A minibinder against an ATP-dependent zinc protease from Flammeovirgaceae

A histidine, with a ring able both to form hydrogen bonds and to lie against nonpolar groups, marked the site studied on this ATP-dependent zinc protease from Flammeovirgaceae. Near it were a loop proline and a strand with an edge open to backbone pairing. All structures and effects on binding described here were computed, and none was measured.

The target sequence, possibly a single domain of the protein, was: MKKVTRKAEKVLIGSTDHVDIPQLHLQDIACKIDTGAETSAIHCHKVKLIEREGQELICFELLDPEHRQYNGKVFTTSNFKERKVKNTSGSAEYRYVITAEVVIFGKAYTTEFTLADRERMKFPILLGKRLLKKNFLVDVSKDNLSFKQKNNHDSEK

The starting minibinder, of 93 residues, was: QREEEENEIVEEETREFRINPNRILRGRRIRRRSGRLEIIYELLERSDDGELTIVISFYEYRRRGESDEEFDEEFEREFEEIVEYYERLRRQQ

Co-folded model of the target and the binder:
């Protein structure tokens, strides 16, 4: 009898949800499942590069001041990448990318997030194809599937 | 030089929670020579060479009008909230 290594079964997800990013102290944050985007994005405020004791760090706050979960906490990390992207004027600009875990259906998924420090976003988190294509099937007629499951677990105490 | 002396840590209370063998949450309540109180949360992860390194941190400062005791209670509460989150996540696996 031969065992064949099976691919992980994909999980059904809707068009929007609420998820956690525990490394960034975010719980039940609204997100859009963005099948038109390659890389996930997170809404940030005051993103800047600093140097401390010979080490480059990025420094940022999450969300914007008008968001319910904005708390003014300042995050720093040396574990980042820079990506060159074109803006709407055709000029090049740099954006920072971090790696973090997003918790969906009680499971942590490691993925990259581009730090978006420019405009109000309808959803503070966009989950892109890099995360989606190996893990999820998207049903655009559904919402909050992970969030609803989380609440059902809490009610079964 | 003088700014470096003002930023020197003169008191520290540190708490750690082992999330798993490769990951530690560390909370540091510190006082600097200037008198400034801060909480620093650090997530440490074991790298490929086996060494624990800080992968992300975030900082809190005492709020205007907040007593040192209120700030210390906030440190204890927030640290426990983060620990409880990770314990809940582990149980769901």
């Amino acid at each position: 009898m031969k065992k064949v290594t099976r691919k992980a079964e994909k999980v059904l997800i809707g068009s929007t949800d609420h998820v956690d990013i525990p490394q960034l102290h975010l719980q039940d944050i609204a997100c859009k499942i963005d099948t038109g985007a390659e890389t996930s994005a997170i809404h940030c405020h005051k993103v800047k590069l600093i140097e401390r004791e010979g080490q480059e760090l990025i420094c940022f706050e999450l969300l914007d001041p008008e968001h319910r979960q904005y708390n003014g906490k300042v995050f720093t990390t040396s574990n980042f990448k820079e990506r060159k992207v074109k803006n709407t004027s055709g000029s090049a600009e740099y954006r920072y990318v971090i790696t973090a875990e997003v918790v969906i259906f009680g499971k942590a998924y490691t993925t990259e997030f581009t730090l978006a420090d420019r405009e109000r976003m309808k959803f503070p988190i966009l989950l892109g194809k890099r995360l989606l294509k190996k893990n999820f099937l998207v049903d655009v007629s559904k919402d909050n599937l992970s969030f609803k499951q989380k609440n059902n677990h809490d009610s079964e105490k | 030089q003088r700014e470096e002396e003002e930023n020197e840590i003169v008191e520290e209370e540190t708490r750690e929670f082992r999330i798993n063998p490769n990951r530690i949450l560390r909370g540091r309540r510190i006082r600097r020579r200037s008198g400034r109180l801060e909480i620093i949360y650090e997530l440490l992860e074991r790298s490929d060479d086996g060494e624990l390194t800080i992968v992300i941190s975030f900082y809190e400062y005492r709020r205007r009008g907040e007593s040192d005791e209120e700030f210390d209670e906030e440190f204890e509460r927030e640290f426990e909230e983060i620990v409880e989150y990770y314990e809940r996540l582990r149980r769901q696996q």

In the starting model, the binder's fourth strand (including positions 55 to 60) ran alongside target residues K73 to T77. Its second helix (including positions 78 to 89) crossed target D20, P22, H25, Q27 and V103, while R23, on its second strand, formed a salt bridge with target E101. At each step a script made two mutations in the best design so far, and the variant was compared with that design.

The first step, F58Y with L89R, was predicted to impair binding. Like the phenylalanine, Y58 lay against target H25, K73 and F75, but it also hydrogen-bonded to H25, while binder E78 lost its own bond to that histidine. R89 still touched target V103, now bringing a charge beside a nonpolar group. Either change may have been costly, and the starting design was retained.

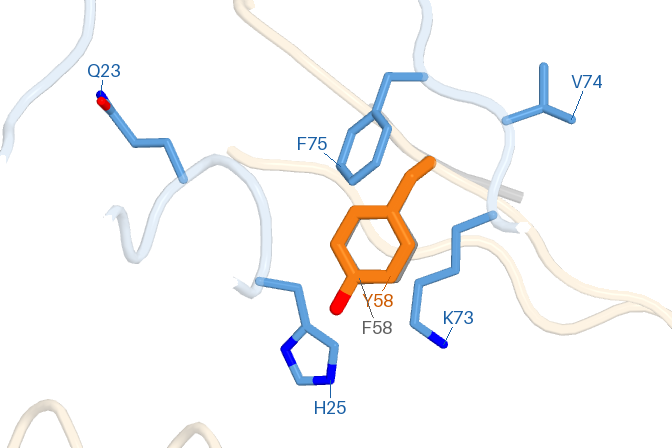
F58Y beside target Q23, H25, K73, V74 and F75, with the old side chain in gray, the new one in orange and target residues in blue. Here and below, any dashes link polar atoms that lie close in one sampled model; only those that persist from model to model count as bonds in the text.

For S57P with Q92R, predicted binding was essentially unchanged. Proline has no amide hydrogen, and the backbone pairing of S57 with target T76 gave way to a hydrogen bond with T77 and contact with N79. Position 92, in a loop, only grazed the target before and after. The binder moved, losing the contacts of V55 and I56 but gaining a possibly compensating salt bridge from its R32 to target E53. Neither mutation was kept.

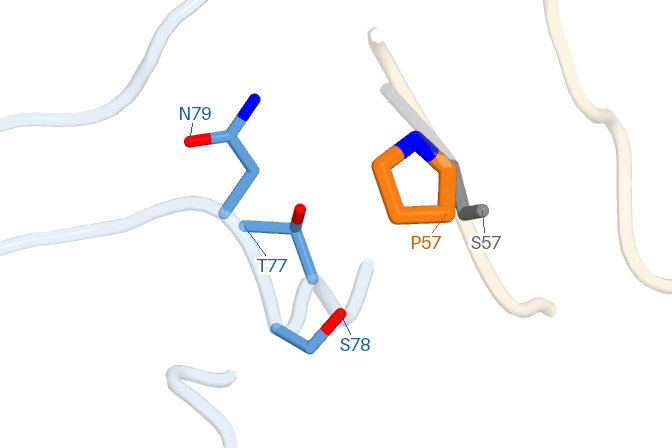
S57P near target T77, S78 and N79, with the old binder superimposed on the new pose.

V55S and E60L together also had little predicted effect and were set aside. Position 55 bonded to target T77 through the backbone, which serine did as well as valine. L60 gave up the glutamate's salt bridge and scarcely reached target K73, suggesting that this ion pair was dispensable.

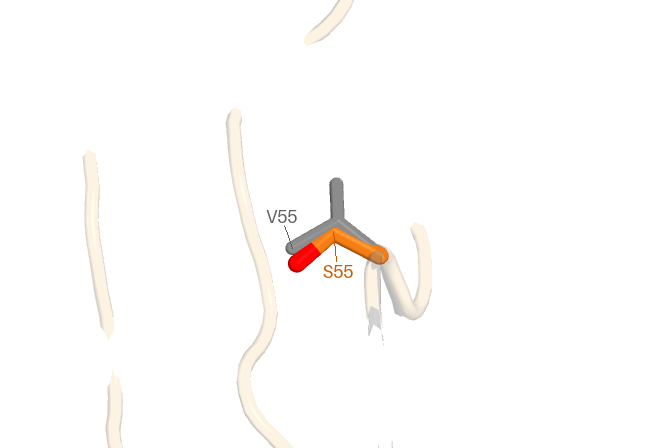
V55S, with no target residue near enough to be drawn.

The fourth step combined R23L with E78I and was predicted to impair binding. Leucine could not replace the salt bridge to target E101. I78 remained against target H25, but lacked the glutamate's hydrogen bond to it and the salt bridge to target K73. The binder also slid, detaching V55 and I56. Removing both charged partners probably cost more than the new arrangement recovered.

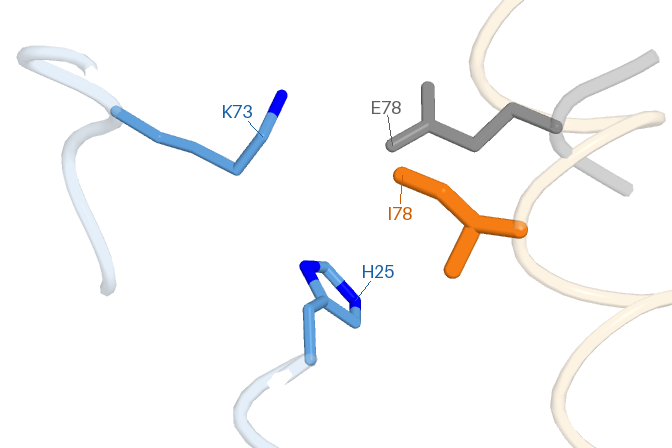
E78I beside target H25 and K73.

Predicted binding was likewise impaired by E78W with Y86H. Tryptophan covered target H25 without reproducing either polar interaction of E78. Where Y86 had rested on target P22, H86 instead hydrogen-bonded to target E101. The binder adopted a different orientation altogether, which made the two effects hard to separate.

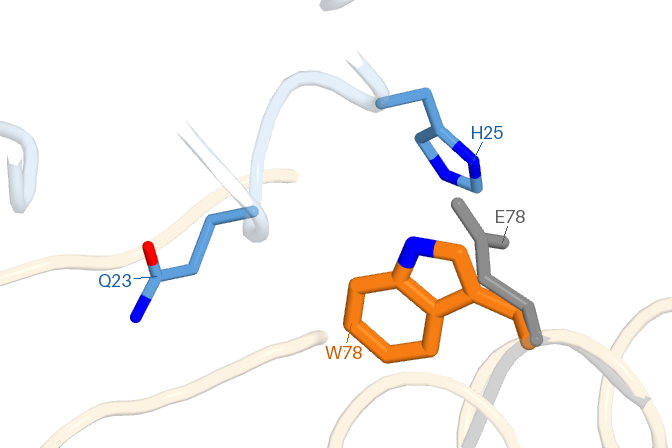
E78W near target Q23 and H25, with the old binder superimposed on the new pose.

When E60L was paired with Y86H, the result was again predicted to impair binding. L60 touched target K73 without a salt bridge, H86 hardly reached target P22, and binder L89 came away from target V103. Since E60L had been tolerated alongside V55S, the smaller, more polar ring at position 86 was the likelier cause.

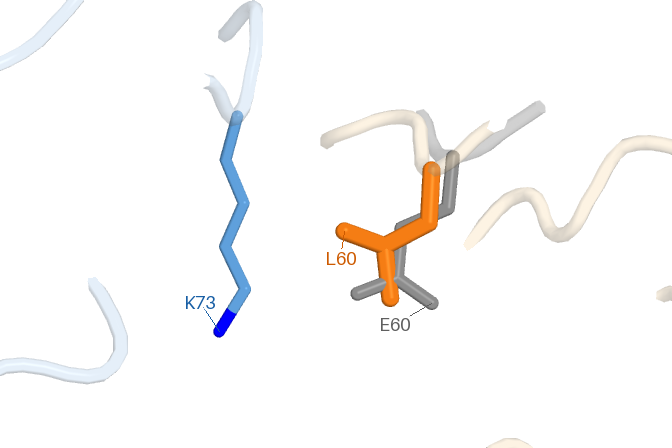
E60L beside target K73.

E60D with L89M left predicted binding about the same. Both substitutions preserved the local chemistry: aspartate maintained the salt bridge with target K73, and methionine took over the nonpolar contact with target V103. The starting sequence remained the best design so far.

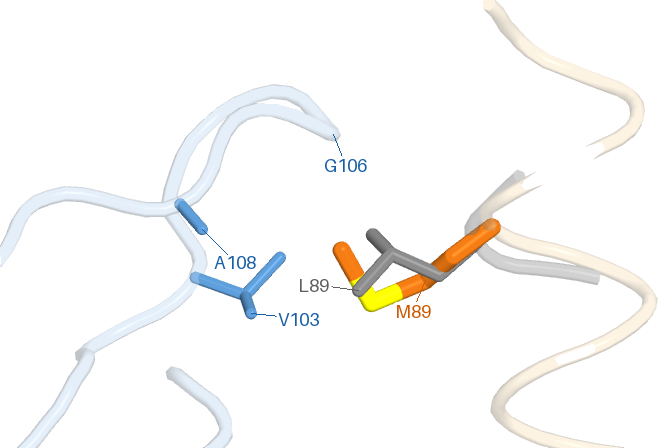
L89M near target V103, G106 and A108.

In the eighth step, V55A with Y59L was predicted to improve binding. A55 kept the backbone hydrogen bond to target T77, and L59 kept the pairing with target V74, although the tyrosine's contact with target T76 disappeared. Smaller side chains may have let the strands settle together more easily, but the contacts showed no clear reason for the gain. Both mutations were carried forward.

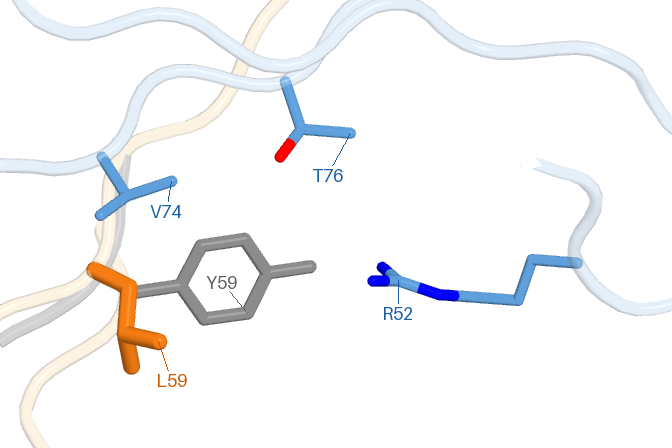
Y59L near target R52, V74 and T76.

On this background, E60R with Y86R was predicted to impair binding severely. R60 replaced a partner for target K73 with a like charge and made no lasting contact. R86 only brushed target P22 and Q23, where the tyrosine had offered the proline a flat face. Charge repulsion and lost packing may have compounded each other, despite a new hydrogen bond from binder S57 to target T76.

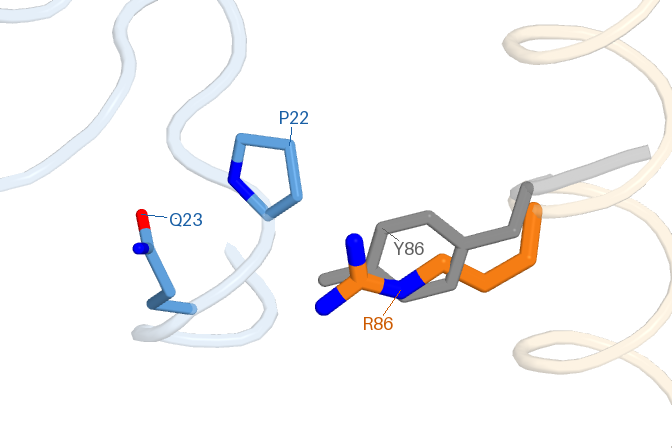
Y86R beside target P22 and Q23.

F58H and E78Y were together predicted to impair binding. H58 retained the phenylalanine's neighbors, target H25, K73 and F75, and Y78 still hydrogen-bonded to H25. However, the salt bridge from position 78 to target K73 was gone, as was the backbone pairing of binder L59 with target V74. Satisfying the histidine apparently did not make up for these losses.

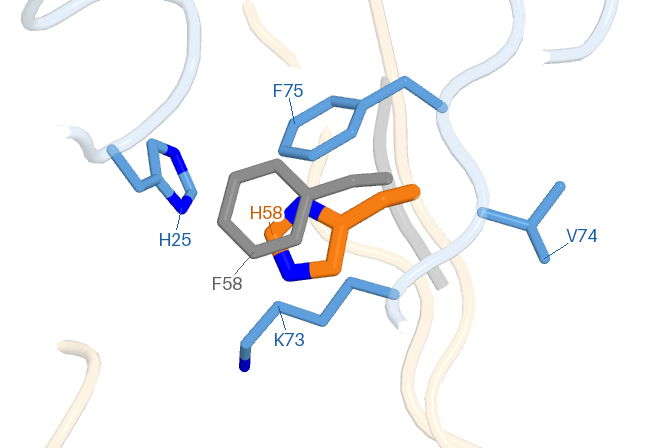
F58H among target H25, K73, V74 and F75.

For I82S with Y86L, the predicted impairment was large. I82 had lain against target H25, which the short, polar serine scarcely reached, and L86 failed to hold the tyrosine's contact with target P22. The helix thus lost packing on successive turns, a plausible explanation for the size of the effect.

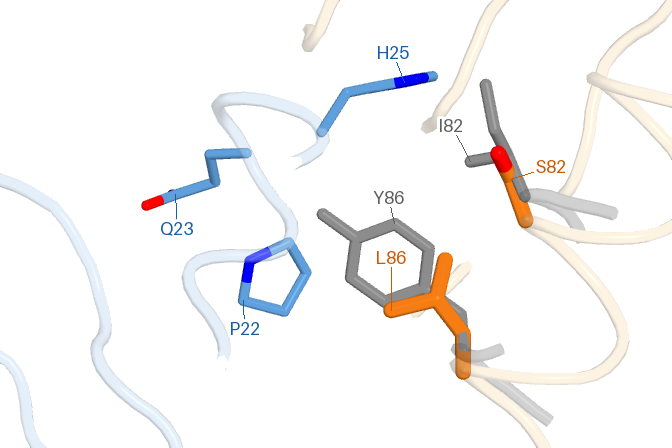
I82S and Y86L near target P22, Q23 and H25.

The twelfth step, L59Y with Y85R, was predicted to impair binding. The restored Y59 kept its backbone pairing with target V74 and also leaned on that residue. Y85 had hydrogen-bonded to target D20 and lain across D20, P22 and Q27, whereas R85 made only hydrogen bonds, to target H25 and Q27. The long, charged side chain may have fitted this surface poorly, although the reversion could also have contributed.

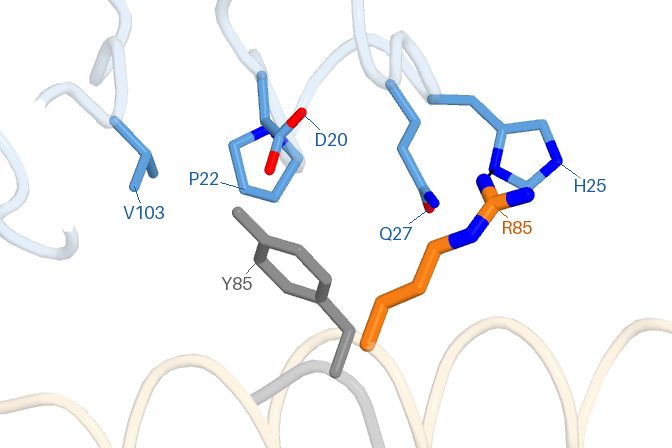
Y85R near target D20, P22, H25, Q27 and V103.

I56V with L59Y was also predicted to impair binding. Valine, one carbon shorter than isoleucine, still touched target T77 but no longer reached target F75, while the backbone pairing at position 59 survived. The lost nonpolar contact offered one explanation. Both steps that restored Y59 had fared worse, which was consistent with a preference for leucine but did not isolate it.

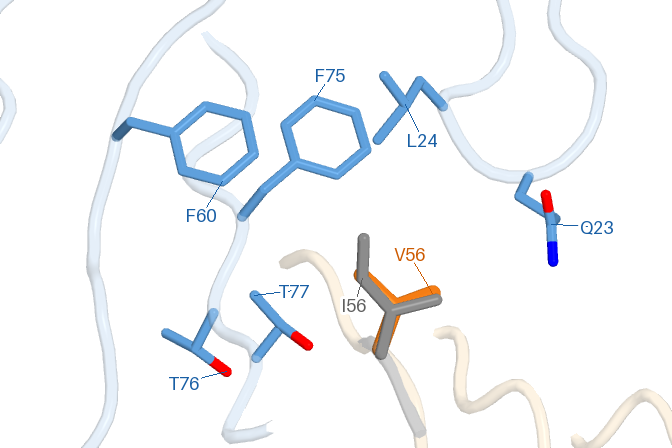
I56V near target Q23, L24, F60, F75, T76 and T77.

F58L combined with Y85N was predicted to improve binding. L58 kept the contacts with target H25, K73 and F75 and added V74. N85 gave up the tyrosine's interactions with target D20 and P22 but hydrogen-bonded to target Q27. Elsewhere, binder Y41, L89 and Q92 came against target H25, A108 and G106, respectively, suggesting that removing two bulky rings allowed a closer fit. This variant became the best design so far.

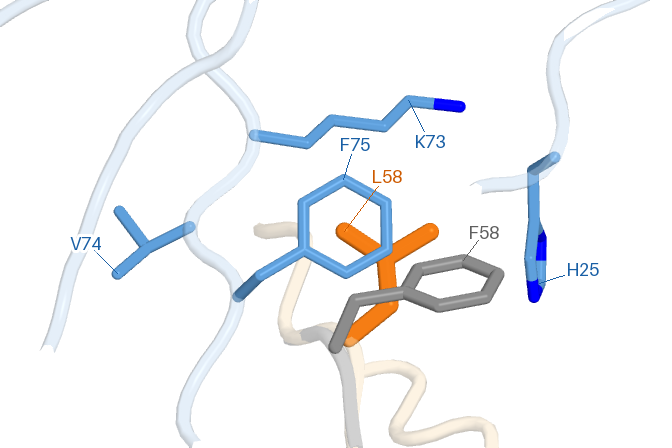
F58L among target H25, K73, V74 and F75.

L59W with Y86K was predicted to impair binding greatly. The complex could not be modelled reliably, so the fate of the earlier contacts, L59 with target V74 and Y86 with target P22, was unknown. A large ring on the pairing strand and a flexible, charged chain facing the proline were both plausible liabilities.

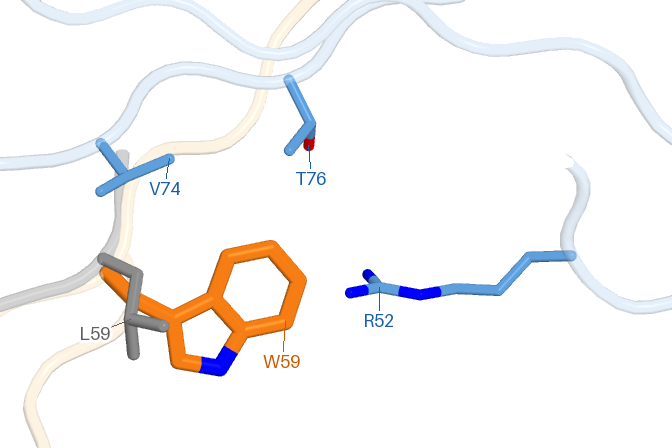
L59W near target R52, V74 and T76, with the variant superimposed on the earlier design's pose.

A large impairment was also predicted for R23Y with Y86F. Again, no dependable placement of the binder emerged. Tyrosine lacked the charge with which R23 had paired with target E101, whereas F86 kept the ring that had faced target P22 and lost only a hydroxyl. The missing salt bridge was therefore a reasonable suspect, though a role for the hydroxyl could not be excluded.

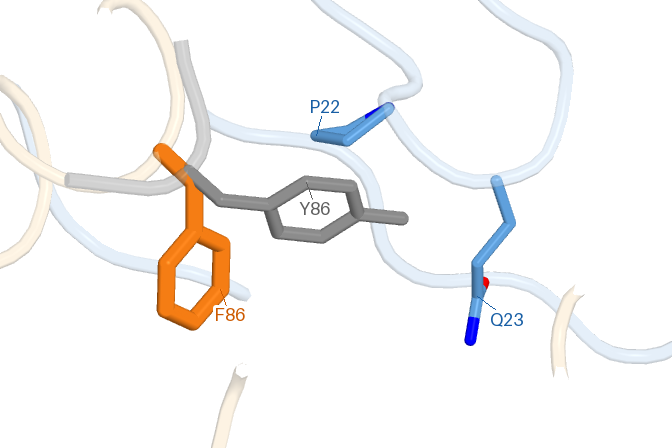
Y86F beside target P22 and Q23.

In the seventeenth step, L58A with R88K was predicted to improve binding. A58 still touched target K73 and F75 but released H25 and V74. R88 had formed a salt bridge with target D154, whereas K88 lay against target D20 and paired with its charge, despite the nearby positive target K150. Binder A55 gained a backbone hydrogen bond to target N79, and N85 reached target P22 and the backbone of L26. Binder L43 left target Q23, and E60 lost its salt bridge. The smaller side chain and new ion pair may have reseated the binder, and both mutations were kept.

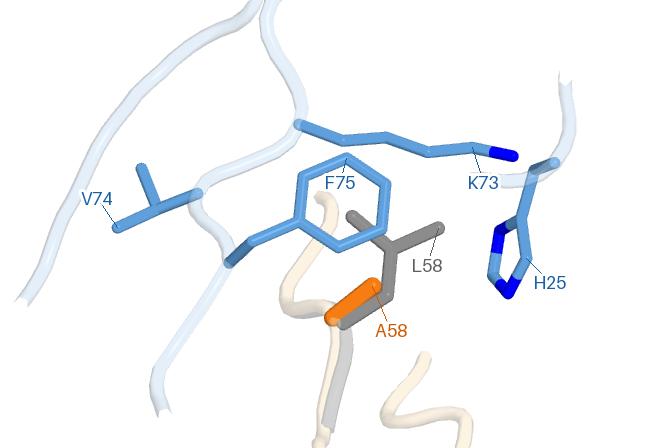
L58A among target H25, K73, V74 and F75.

This variant, carrying V55A, F58A, Y59L, Y85N and R88K, was the best overall. Its interface was modelled with confidence, and it was predicted to bind far better than the starting design.

Its sequence was: QREEEENEIVEEETREFRINPNRILRGRRIRRRSGRLEIIYELLERSDDGELTIAISALEYRRRGESDEEFDEEFEREFEEIVENYEKLRRQQ

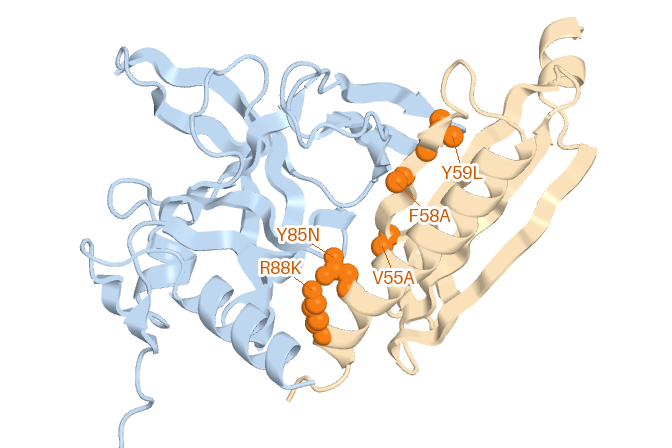
The whole final complex, with the target in pale blue, the binder in pale orange and side chains that differ from the start as orange spheres.

Taken together, the predictions favored a binder strand that paired its backbone with target V74 to N79 and carried modest side chains: alanine at 55 and 58, leucine at 59, and isoleucine at 56 to reach target F75. On the binder's helix, they favored glutamate at 78 for target K73, nonpolar isoleucine at 82 against H25, tyrosine at 86 over P22, a short polar asparagine at 85 near L26 and Q27, lysine at 88 for D20, and a nonpolar residue at 89. Binder R23 was best left facing target E101, while the salt bridge from position 60 appeared optional. Because mutations came in pairs, these preferences remained inferences. The predictions argued against polar rings at 58, large rings at 59, arginine at 60, 85 or 89, and loss of the charge at 23 or 78. Most consistently, they disfavored replacing Y86, since every variant that did so was predicted to impair binding.